Engineer: Which surface of the target does this antibody Fv cover? The target is a putative restriction endonuclease domain-containing protein from Cyanobacteriota.

Target sequence: MELTAEGDLIIMPPTGGESGIRNSDLNADLVIWNRQTRLGYVFDSSTIFKLPNGAKRSPDVSWVIRERWEALSAEDRRRFPPLCPDFVIELRSETDSLPPLQRKMEEYLANGLRLGWLLDPQTPLAEIYRPDREVETLNFSTQQISPSLSGELVLPEFILDLTSIFHFE

Starting design: VH: EVQLLESGGGLVQPGGSLRLSCAASGFTISDDIMAWVRQAPGKGLEWVSLLFVFVGITYYADSVKGRFTISRDNSKNTLFLQMNRLRVEDTAVYFCVRSRRYGPLFSDLWGRGTLVTVSS VL: DIQMTQSPSTLSASVGDRVTMTCRASQTVTPLLAWYQQKPGKAPKLLIYQADTLQSGIPSRFSGSGSGTEFTLTISSLQPDDVATYYCQQIYSGRTFGLGTKVEIK

This is the structural model for those sequences.
């Protein structure tokens, strides 16, 4: 369940089994990296963030750098954290269309996101969202490129292997 | 026994080429992160090149970018460094190094090193 | 690139002394800092990672501390086996080593 900046309620259907596996694998890889680096905090799809524009969003995977999280009051940490994550992953499920997810990623950018990944196992593709840059698209069906993503300077030394996440057949 | 063993060092003239090898035993390099670190005589440590073996992504220090190529042969469990257009300042002991993908990201296993000397 | 400055460059002390050396980064690297020990003629060995976590098999007389831009390696009671050069390394942005602190016995 989410709220737009205008206050409109969005109710999402339950996650299918394959998307559930992918979400779990995504979270596990990031959690393992974060436990080794201790740079921040990882959140799953059940967490609602109150964005600066007033929207309430629940990314599939999100991460907030330690100093930003620890600057929040105890009450803000227990409720809807009033911040946009530093990093977000949105995973396209079997029933999702791409344009609403792309708009959601642009909203995160406008609200302070530092790095975002939109992952589409169906096409298959990945879109990389960075402030002040055009969206980068990696199309794995038409390009001979390694299916991996770098956390860059936002997630130092984090490399995601999409082969295991997308379950390429 | 878990170890890394470098070979292929030697004397070469400026502008020449060398290929270093690093044989790994006791673990599989394709699961992890491998790197080359060098040390000029009497000097400190300098990272040279990095390979995230599990995904095939490479990085290079600015001082060697365009001249050095890191690669591997997973079937032989071996890492390589192709060094082209060598310069006198490339003279160093070259260490093969491992970092665990699902562990501390720092270099937990080092080879004994192989000496590369670049001089006229 | 993040520059790493180690001090002192050389440190002489007696067996049993507490010795301290520092590593300073040009920007915040917490906690992505490690310390390595290199004995003459040998490869470096990881001592401490994540600024303060002792690597398995390393004697408890070694400890690390610090945050932000300033980090310290301490040997609580110097032993003859500790004669080495000690390097810090950050991996927050790139992978830069300090120039080292050489530890000698008087």
């Amino acid at each position: 369940m989410e709220l737009t900046a205008e206050g409109d309620l969005i109710i999402m259907p339950p996650t299918g089994g394959e998307s559930g596996i992918r979400n779990s694998d995504l979270n596990a890889d990031l959690v393992i990296w974060n436990r080794q680096t201790r740079l921040g905090y990882v959140f799953d799809s059940s967490t609602i963030f109150k964005l600066p524009n007033g929207a309430k969003r629940s990314p599939d995977v999100s991460w907030v750098i330690r100093e930003r999280w620890e600057a929040l009051s105890a009450e803000d940490r227990r409720r809807f954290p009033p911040l946009c994550p530093d990093f977000v992953i949105e995973l396209r499920s079997e029933t999702d269309s791409l344009p609403p997810l792309q708009r959601k990623m642009e909203e995160y950018l406008a609200n302070g996101l530092r790095l975002g990944w939109l992952l589409d196992p169906q096409t298959p593709l990945a879109e990389i969202y960075r402030p002040d840059r055009e969206v980068e698209t990696l199309n794995f069906s038409t390009q001979q490129i390694s299916p991996s993503l770098s956390g860059e300077l936002v997630l130092p030394e984090f490399i995601l292997d999409l082969t295991s996440i997308f379950h390429f057949e | 026994e878990v170890q890394l063993l470098e070979s292929g060092g030697g004397l070469v003239q400026p502008g020449g080429s060398l290929r270093l090898s690093c044989a790994a035993s006791g673990f599989t390099i394709s699961d992890d992160i491998m790197a080359w670190v060098r040390q000029a005589p009497g000097k400190g440590l300098e990272w040279v090149s990095l390979l995230f073996v599990f995904v095939g992504i490479t990085y290079y220090a600015d001082s060697v970018k365009g001249r050095f190529t890191i690669s591997r042969d997973n079937s032989k469990n071996t890492l390589f460094l192709q060094m082209n257009r060598l310069r006198v300042e490339d003279t160093a002991v070259y260490f093969c190094v491992r970092s665990r993908r699902y562990g501390p990201l720092f270099s937990d296993l080092w080879g004994r090193g192989t000496l590369v000397t670049v001089s006229s | 690139d993040i520059q790493m400055t180690q001090s002192p460059s050389t440190l002489s002390a007696s067996v049993g002394d507490r010795v301290t050396m520092t590593c300073r980064a040009s920007q915040t690297v917490t906690p992505l800092l490690a310390w390595y020990q290199q004995k003459p003629g040998k490869a470096p060995k990881l001592l401490i990672y994540q600024a303060d976590t002792l690597q398995s098999g390393i004697p408890s007389r070694f400890s690390g501390s610090g945050s932000g831009t300033e980090f310290t390696l301490t040997i609580s009671s110097l032993q003859p086996d500790d004669v080495a050069t000690y390097y810090c390394q950050q991996i927050y942005s790139g992978r830069t080593f300090g120039l080292g602190t050489k530890v000698e016995i008087k």

Analyst: It covers a helix, the loop after it, and a strand with neighboring loops near the C-terminus. Heavy-chain CDR-H2 gathers around target Ile159, while the light chain spans target Gln36 to Leu39 and reaches Glu157. Numbering runs sequentially along each chain. All structures and outcomes here come from computed predictions, not affinity measurements.

Engineer: What happens with light-chain Pro31Leu and Asp52Ala?

Analyst: They are predicted to be severely damaging, leaving no reliable binding pose. Pro31 in CDR-L1 rests on target Thr37 and Leu39, and Asp52 in CDR-L2 forms a salt bridge with target Arg38. Alanine cannot pair with that charge, a plausible but unisolated cause.

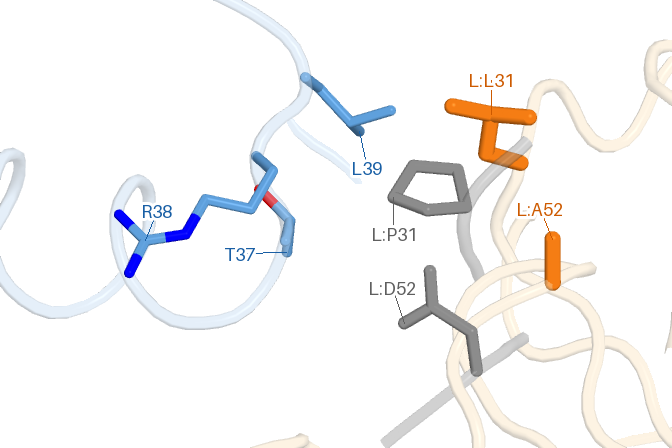
Light-chain Pro31Leu and Asp52Ala by target Thr37, Arg38 and Leu39, with old side chains gray, new ones orange and target residues blue. Dashes in these pictures mark polar contacts in a single prediction; the discussion ignores those that don't recur across predictions.

Engineer: And heavy-chain Val55Thr with Arg101Tyr?

Analyst: Heavy damage is predicted, and the pose becomes uncertain. Val55 in CDR-H2 lies against target Ser148, Ile159 and Asp161, its backbone hydrogen-bonding to Ser146. Arg101 in CDR-H3 only grazes target Asp29 and Asp161. Added polarity at 55 or lost charge at 101 could be responsible.

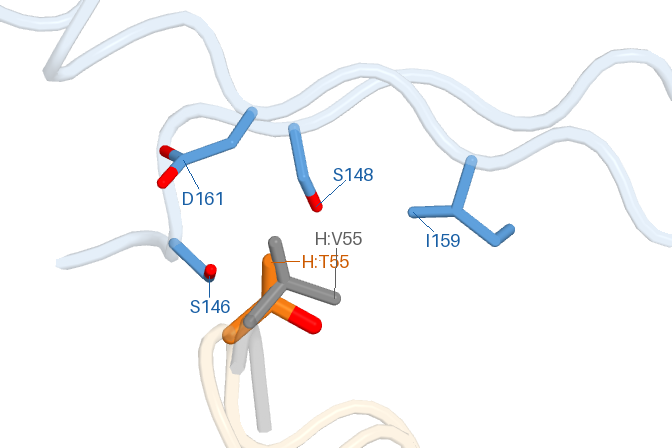
Heavy-chain Val55Thr, overlaid on the earlier pose, near target Ser146, Ser148, Ile159 and Asp161.

Engineer: What about heavy-chain Gly103His with light-chain Thr53Asn?

Analyst: This step is predicted to be very damaging, with no dependable pose. Gly103 only brushes target Gln36, and Thr53 target Arg38. Such faint contacts explain little, though histidine may crowd the CDR-H3 loop.

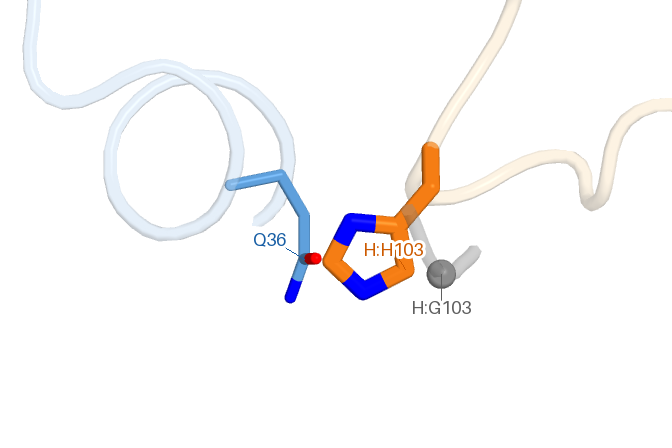
Heavy-chain Gly103His, overlaid on the earlier pose, beside target Gln36.

Engineer: How do heavy-chain Val55Pro and light-chain Tyr92Thr fare?

Analyst: They are predicted to be strongly damaging, and the binder has no clear placement. Proline restricts the backbone and removes its amide hydrogen, perhaps upsetting the bond to target Ser146. Threonine removes the CDR-L3 ring that leans on target Leu39. Either could matter.

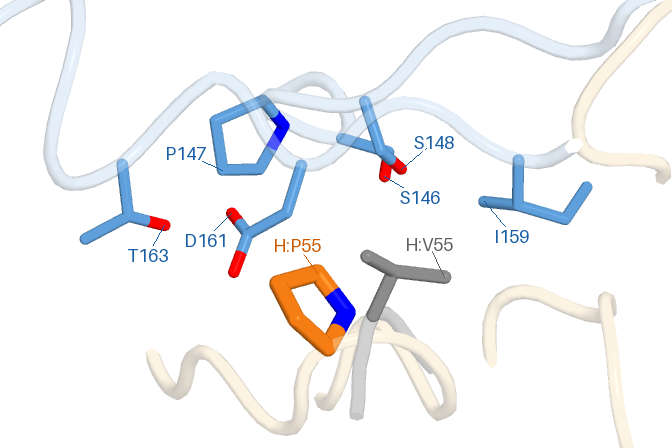
Heavy-chain Val55Pro near target Ser146, Ser148, Ile159 and Asp161.

Engineer: Suppose heavy-chain Phe52Tyr accompanies light-chain Pro31Leu?

Analyst: That is predicted to be advantageous, and it becomes the current lead. Tyr52 keeps the ring against target Ile159, and its hydroxyl adds a hydrogen bond to Glu157. Leu31 trades target Thr37 and Leu39 for Arg38, while light-chain Thr30 replaces Tyr92 against Leu39. Credit cannot be divided, but leucine's acceptance here casts suspicion on the earlier Asp52Ala.

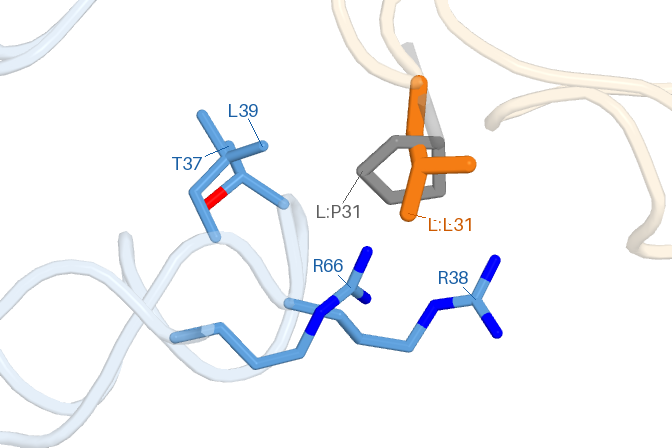
Light-chain Pro31Leu beside target Thr37, Arg38, Leu39 and Arg66.

Engineer: From there, what of heavy-chain Tyr59Asp and light-chain Thr30Tyr?

Analyst: The pair is predicted to be advantageous and joins the current lead. Tyr30 keeps target Leu39 and extends to Ile65, hydrophobic partners that suit an aromatic ring. Light-chain Tyr92 also gains a hydrogen bond to the backbone of target Leu153. Heavy-chain position 59 has no lasting contact before or after, so Tyr30 is the likelier contributor.

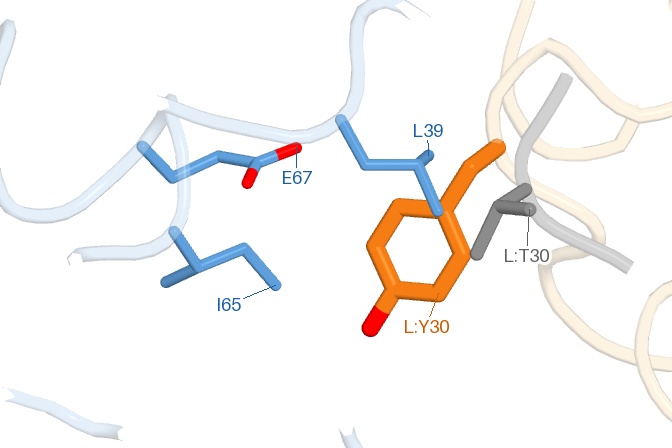
Light-chain Thr30Tyr by target Leu39, Ile65 and Glu67.

Engineer: And light-chain Tyr30His with Arg95His?

Analyst: The prediction is that they are damaging. His30 holds target Leu39 but loses Ile65. In CDR-L3, Arg95's salt bridge to target Glu157 dwindles to a glancing contact. Histidine is shorter than either residue and mostly uncharged, which may explain both losses.

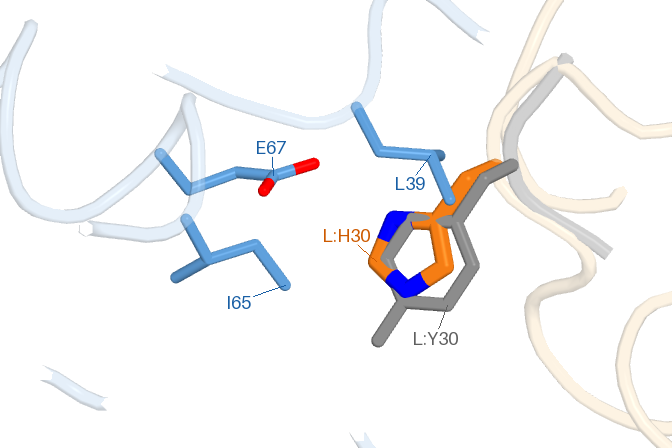
Light-chain Tyr30His by target Leu39, Ile65 and Glu67.

Engineer: What does light-chain Leu31Phe do alone?

Analyst: It is predicted to be damaging. Leucine sits against target Arg38, whereas phenylalanine merely skims Thr37, Arg38 and Leu39. The rigid ring probably fits less snugly than a branched aliphatic side chain.

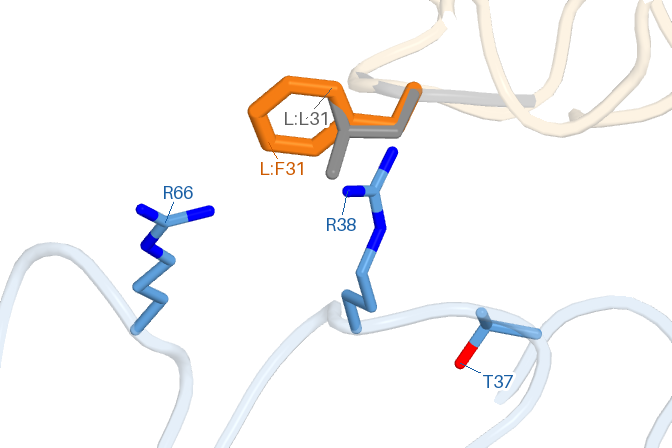
Light-chain Leu31Phe near target Thr37, Arg38 and Arg66.

Engineer: How about heavy-chain Ile57Met with light-chain Ile91Glu?

Analyst: Together they are predicted to be severely damaging. Ile57, in slight contact with target Ser148 and Ile159, becomes a methionine resting on Ile159. Ile91 hardly reaches target Glu157, but Glu91 presses a negative charge against it, so repulsion is the likely problem. Heavy-chain Tyr102 also loses its hydrogen bond to target Asp29.

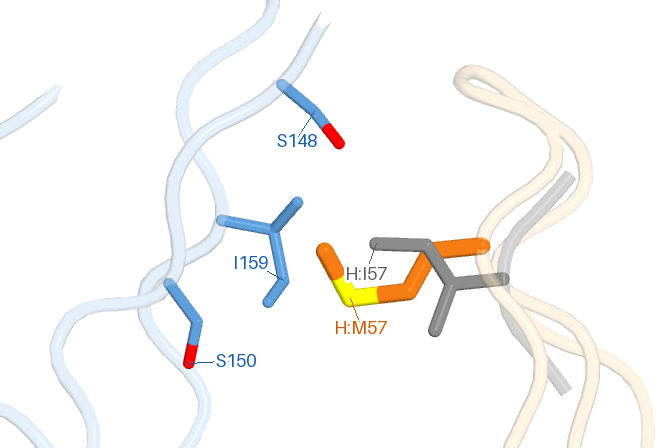
Heavy-chain Ile57Met near target Ser148, Ser150 and Ile159.

Engineer: What follows from heavy-chain Tyr102Met and Gly103Asp?

Analyst: This CDR-H3 step is predicted to be damaging. Methionine preserves tyrosine's contact with target Ile32 but has no hydroxyl for Asp29. Asp103 settles on target Gln36, and heavy-chain Leu105 on Glu157, yet those gains apparently cannot offset the lost bond or glycine's flexibility.

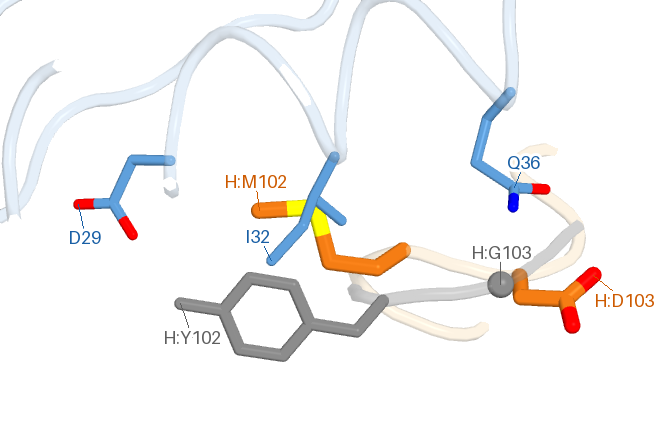
Heavy-chain Tyr102Met and Gly103Asp by target Asp29, Ile32 and Gln36.

Engineer: And heavy-chain Phe54Tyr with light-chain Leu31Ile?

Analyst: These conservative changes are predicted to be tolerated, roughly matching the current lead without replacing it. The ring at 54 stays on target Ile159, and the aliphatic residue at 31 on target Arg38. Heavy-chain Arg101 gains a backbone hydrogen bond to target Gln36 while Tyr102 loses its bond to Asp29, possibly an even trade.

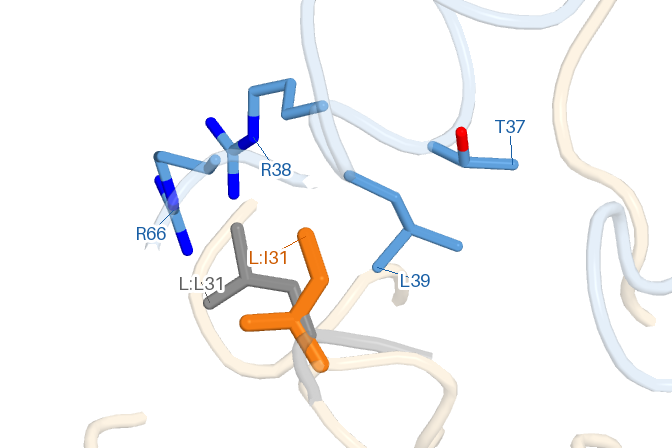
Light-chain Leu31Ile beside target Thr37, Arg38, Leu39 and Arg66.

Engineer: What about heavy-chain Arg101Asn with light-chain Leu32Phe?

Analyst: Major damage is predicted, with no trustworthy pose. Leu32 fits against target Thr37 and Pro156, where a ring may be too bulky. Arg101 only grazes target Asp161, but both steps replacing it lose the pose, so its charge may matter.

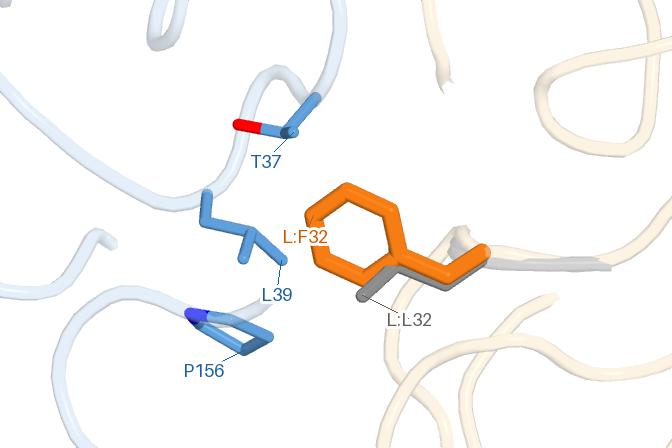
Light-chain Leu32Phe, overlaid on the earlier pose, near target Thr37, Leu39 and Pro156.

Engineer: How do heavy-chain Tyr52Asn and light-chain Arg95Met fare?

Analyst: They are predicted to be highly damaging, leaving the pose unresolved. Both original residues bond to target Glu157, and Tyr52 also covers Ile159. Asparagine lacks the ring and its reach, and methionine the charge, so the glutamate probably loses its partners.

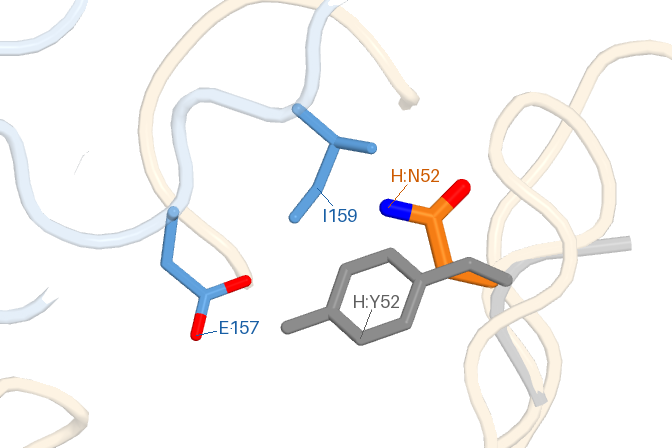
Heavy-chain Tyr52Asn, overlaid on the earlier pose, by target Glu157 and Ile159.

Engineer: And heavy-chain Ile57Arg alone?

Analyst: That change is predicted to be advantageous and enters the current lead. Isoleucine only brushes target Ser148 and Ile159. Arginine lies along Ser148, Leu149 and Ile159, hydrogen-bonding to the side chain and backbone of Ser148. Its long stem and polar tip seem well matched to this partly polar strand.

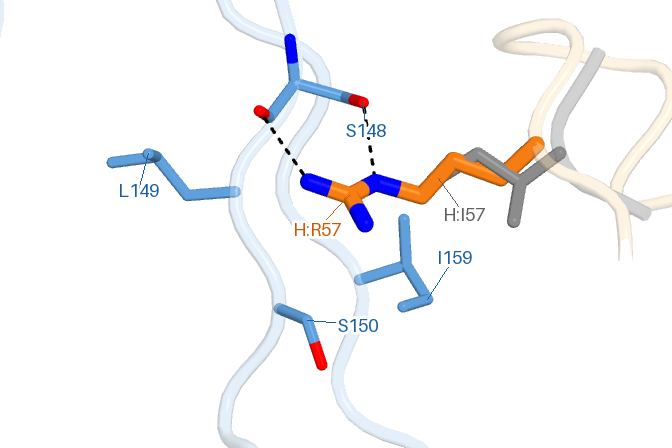
Heavy-chain Ile57Arg by target Ser148, Leu149, Ser150 and Ile159.

Engineer: Which design is best overall?

Analyst: The one carrying heavy-chain Phe52Tyr, Ile57Arg and Tyr59Asp with light-chain Thr30Tyr and Pro31Leu. It is predicted to be far better than the start, with a confidently modelled interface.

Final design: VH: EVQLLESGGGLVQPGGSLRLSCAASGFTISDDIMAWVRQAPGKGLEWVSLLYVFVGRTDYADSVKGRFTISRDNSKNTLFLQMNRLRVEDTAVYFCVRSRRYGPLFSDLWGRGTLVTVSS VL: DIQMTQSPSTLSASVGDRVTMTCRASQTVYLLLAWYQQKPGKAPKLLIYQADTLQSGIPSRFSGSGSGTEFTLTISSLQPDDVATYYCQQIYSGRTFGLGTKVEIK

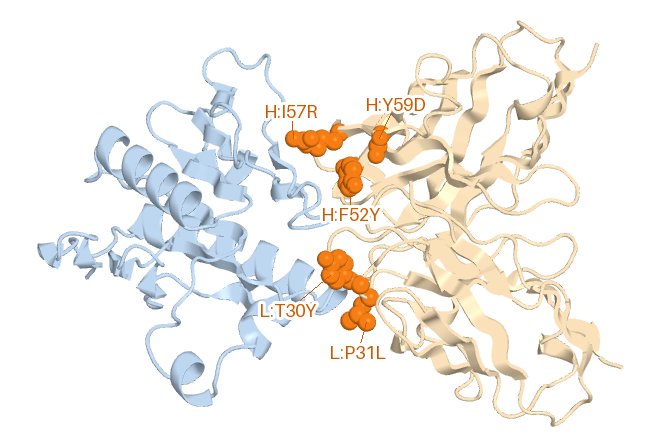
The final complex, with the target pale blue, the binder pale orange and side chains differing from the start as orange spheres.

Engineer: So what does this target want from a binder?

Analyst: In the heavy chain, the predictions favor aromatic rings at 52 and 54 over target Ile159, with a hydroxyl at 52 for Glu157. They also favor Val55 and Arg57 along target Ser148, and Tyr102 against target Asp29 and Ile32.

In the light chain, they favor Tyr30 across target Leu39 and Ile65, leucine or isoleucine at 31, and Leu32 against target Thr37 and Pro156. Asp52 and Arg95 supply opposite charges for target Arg38 and Glu157.

They disfavor phenylalanine at light-chain 31. On weaker evidence from paired changes, they also argue against an acid beside target Glu157, breaking either salt bridge, enlarging light-chain Leu32, and replacing heavy-chain Val55, Arg101 or Gly103.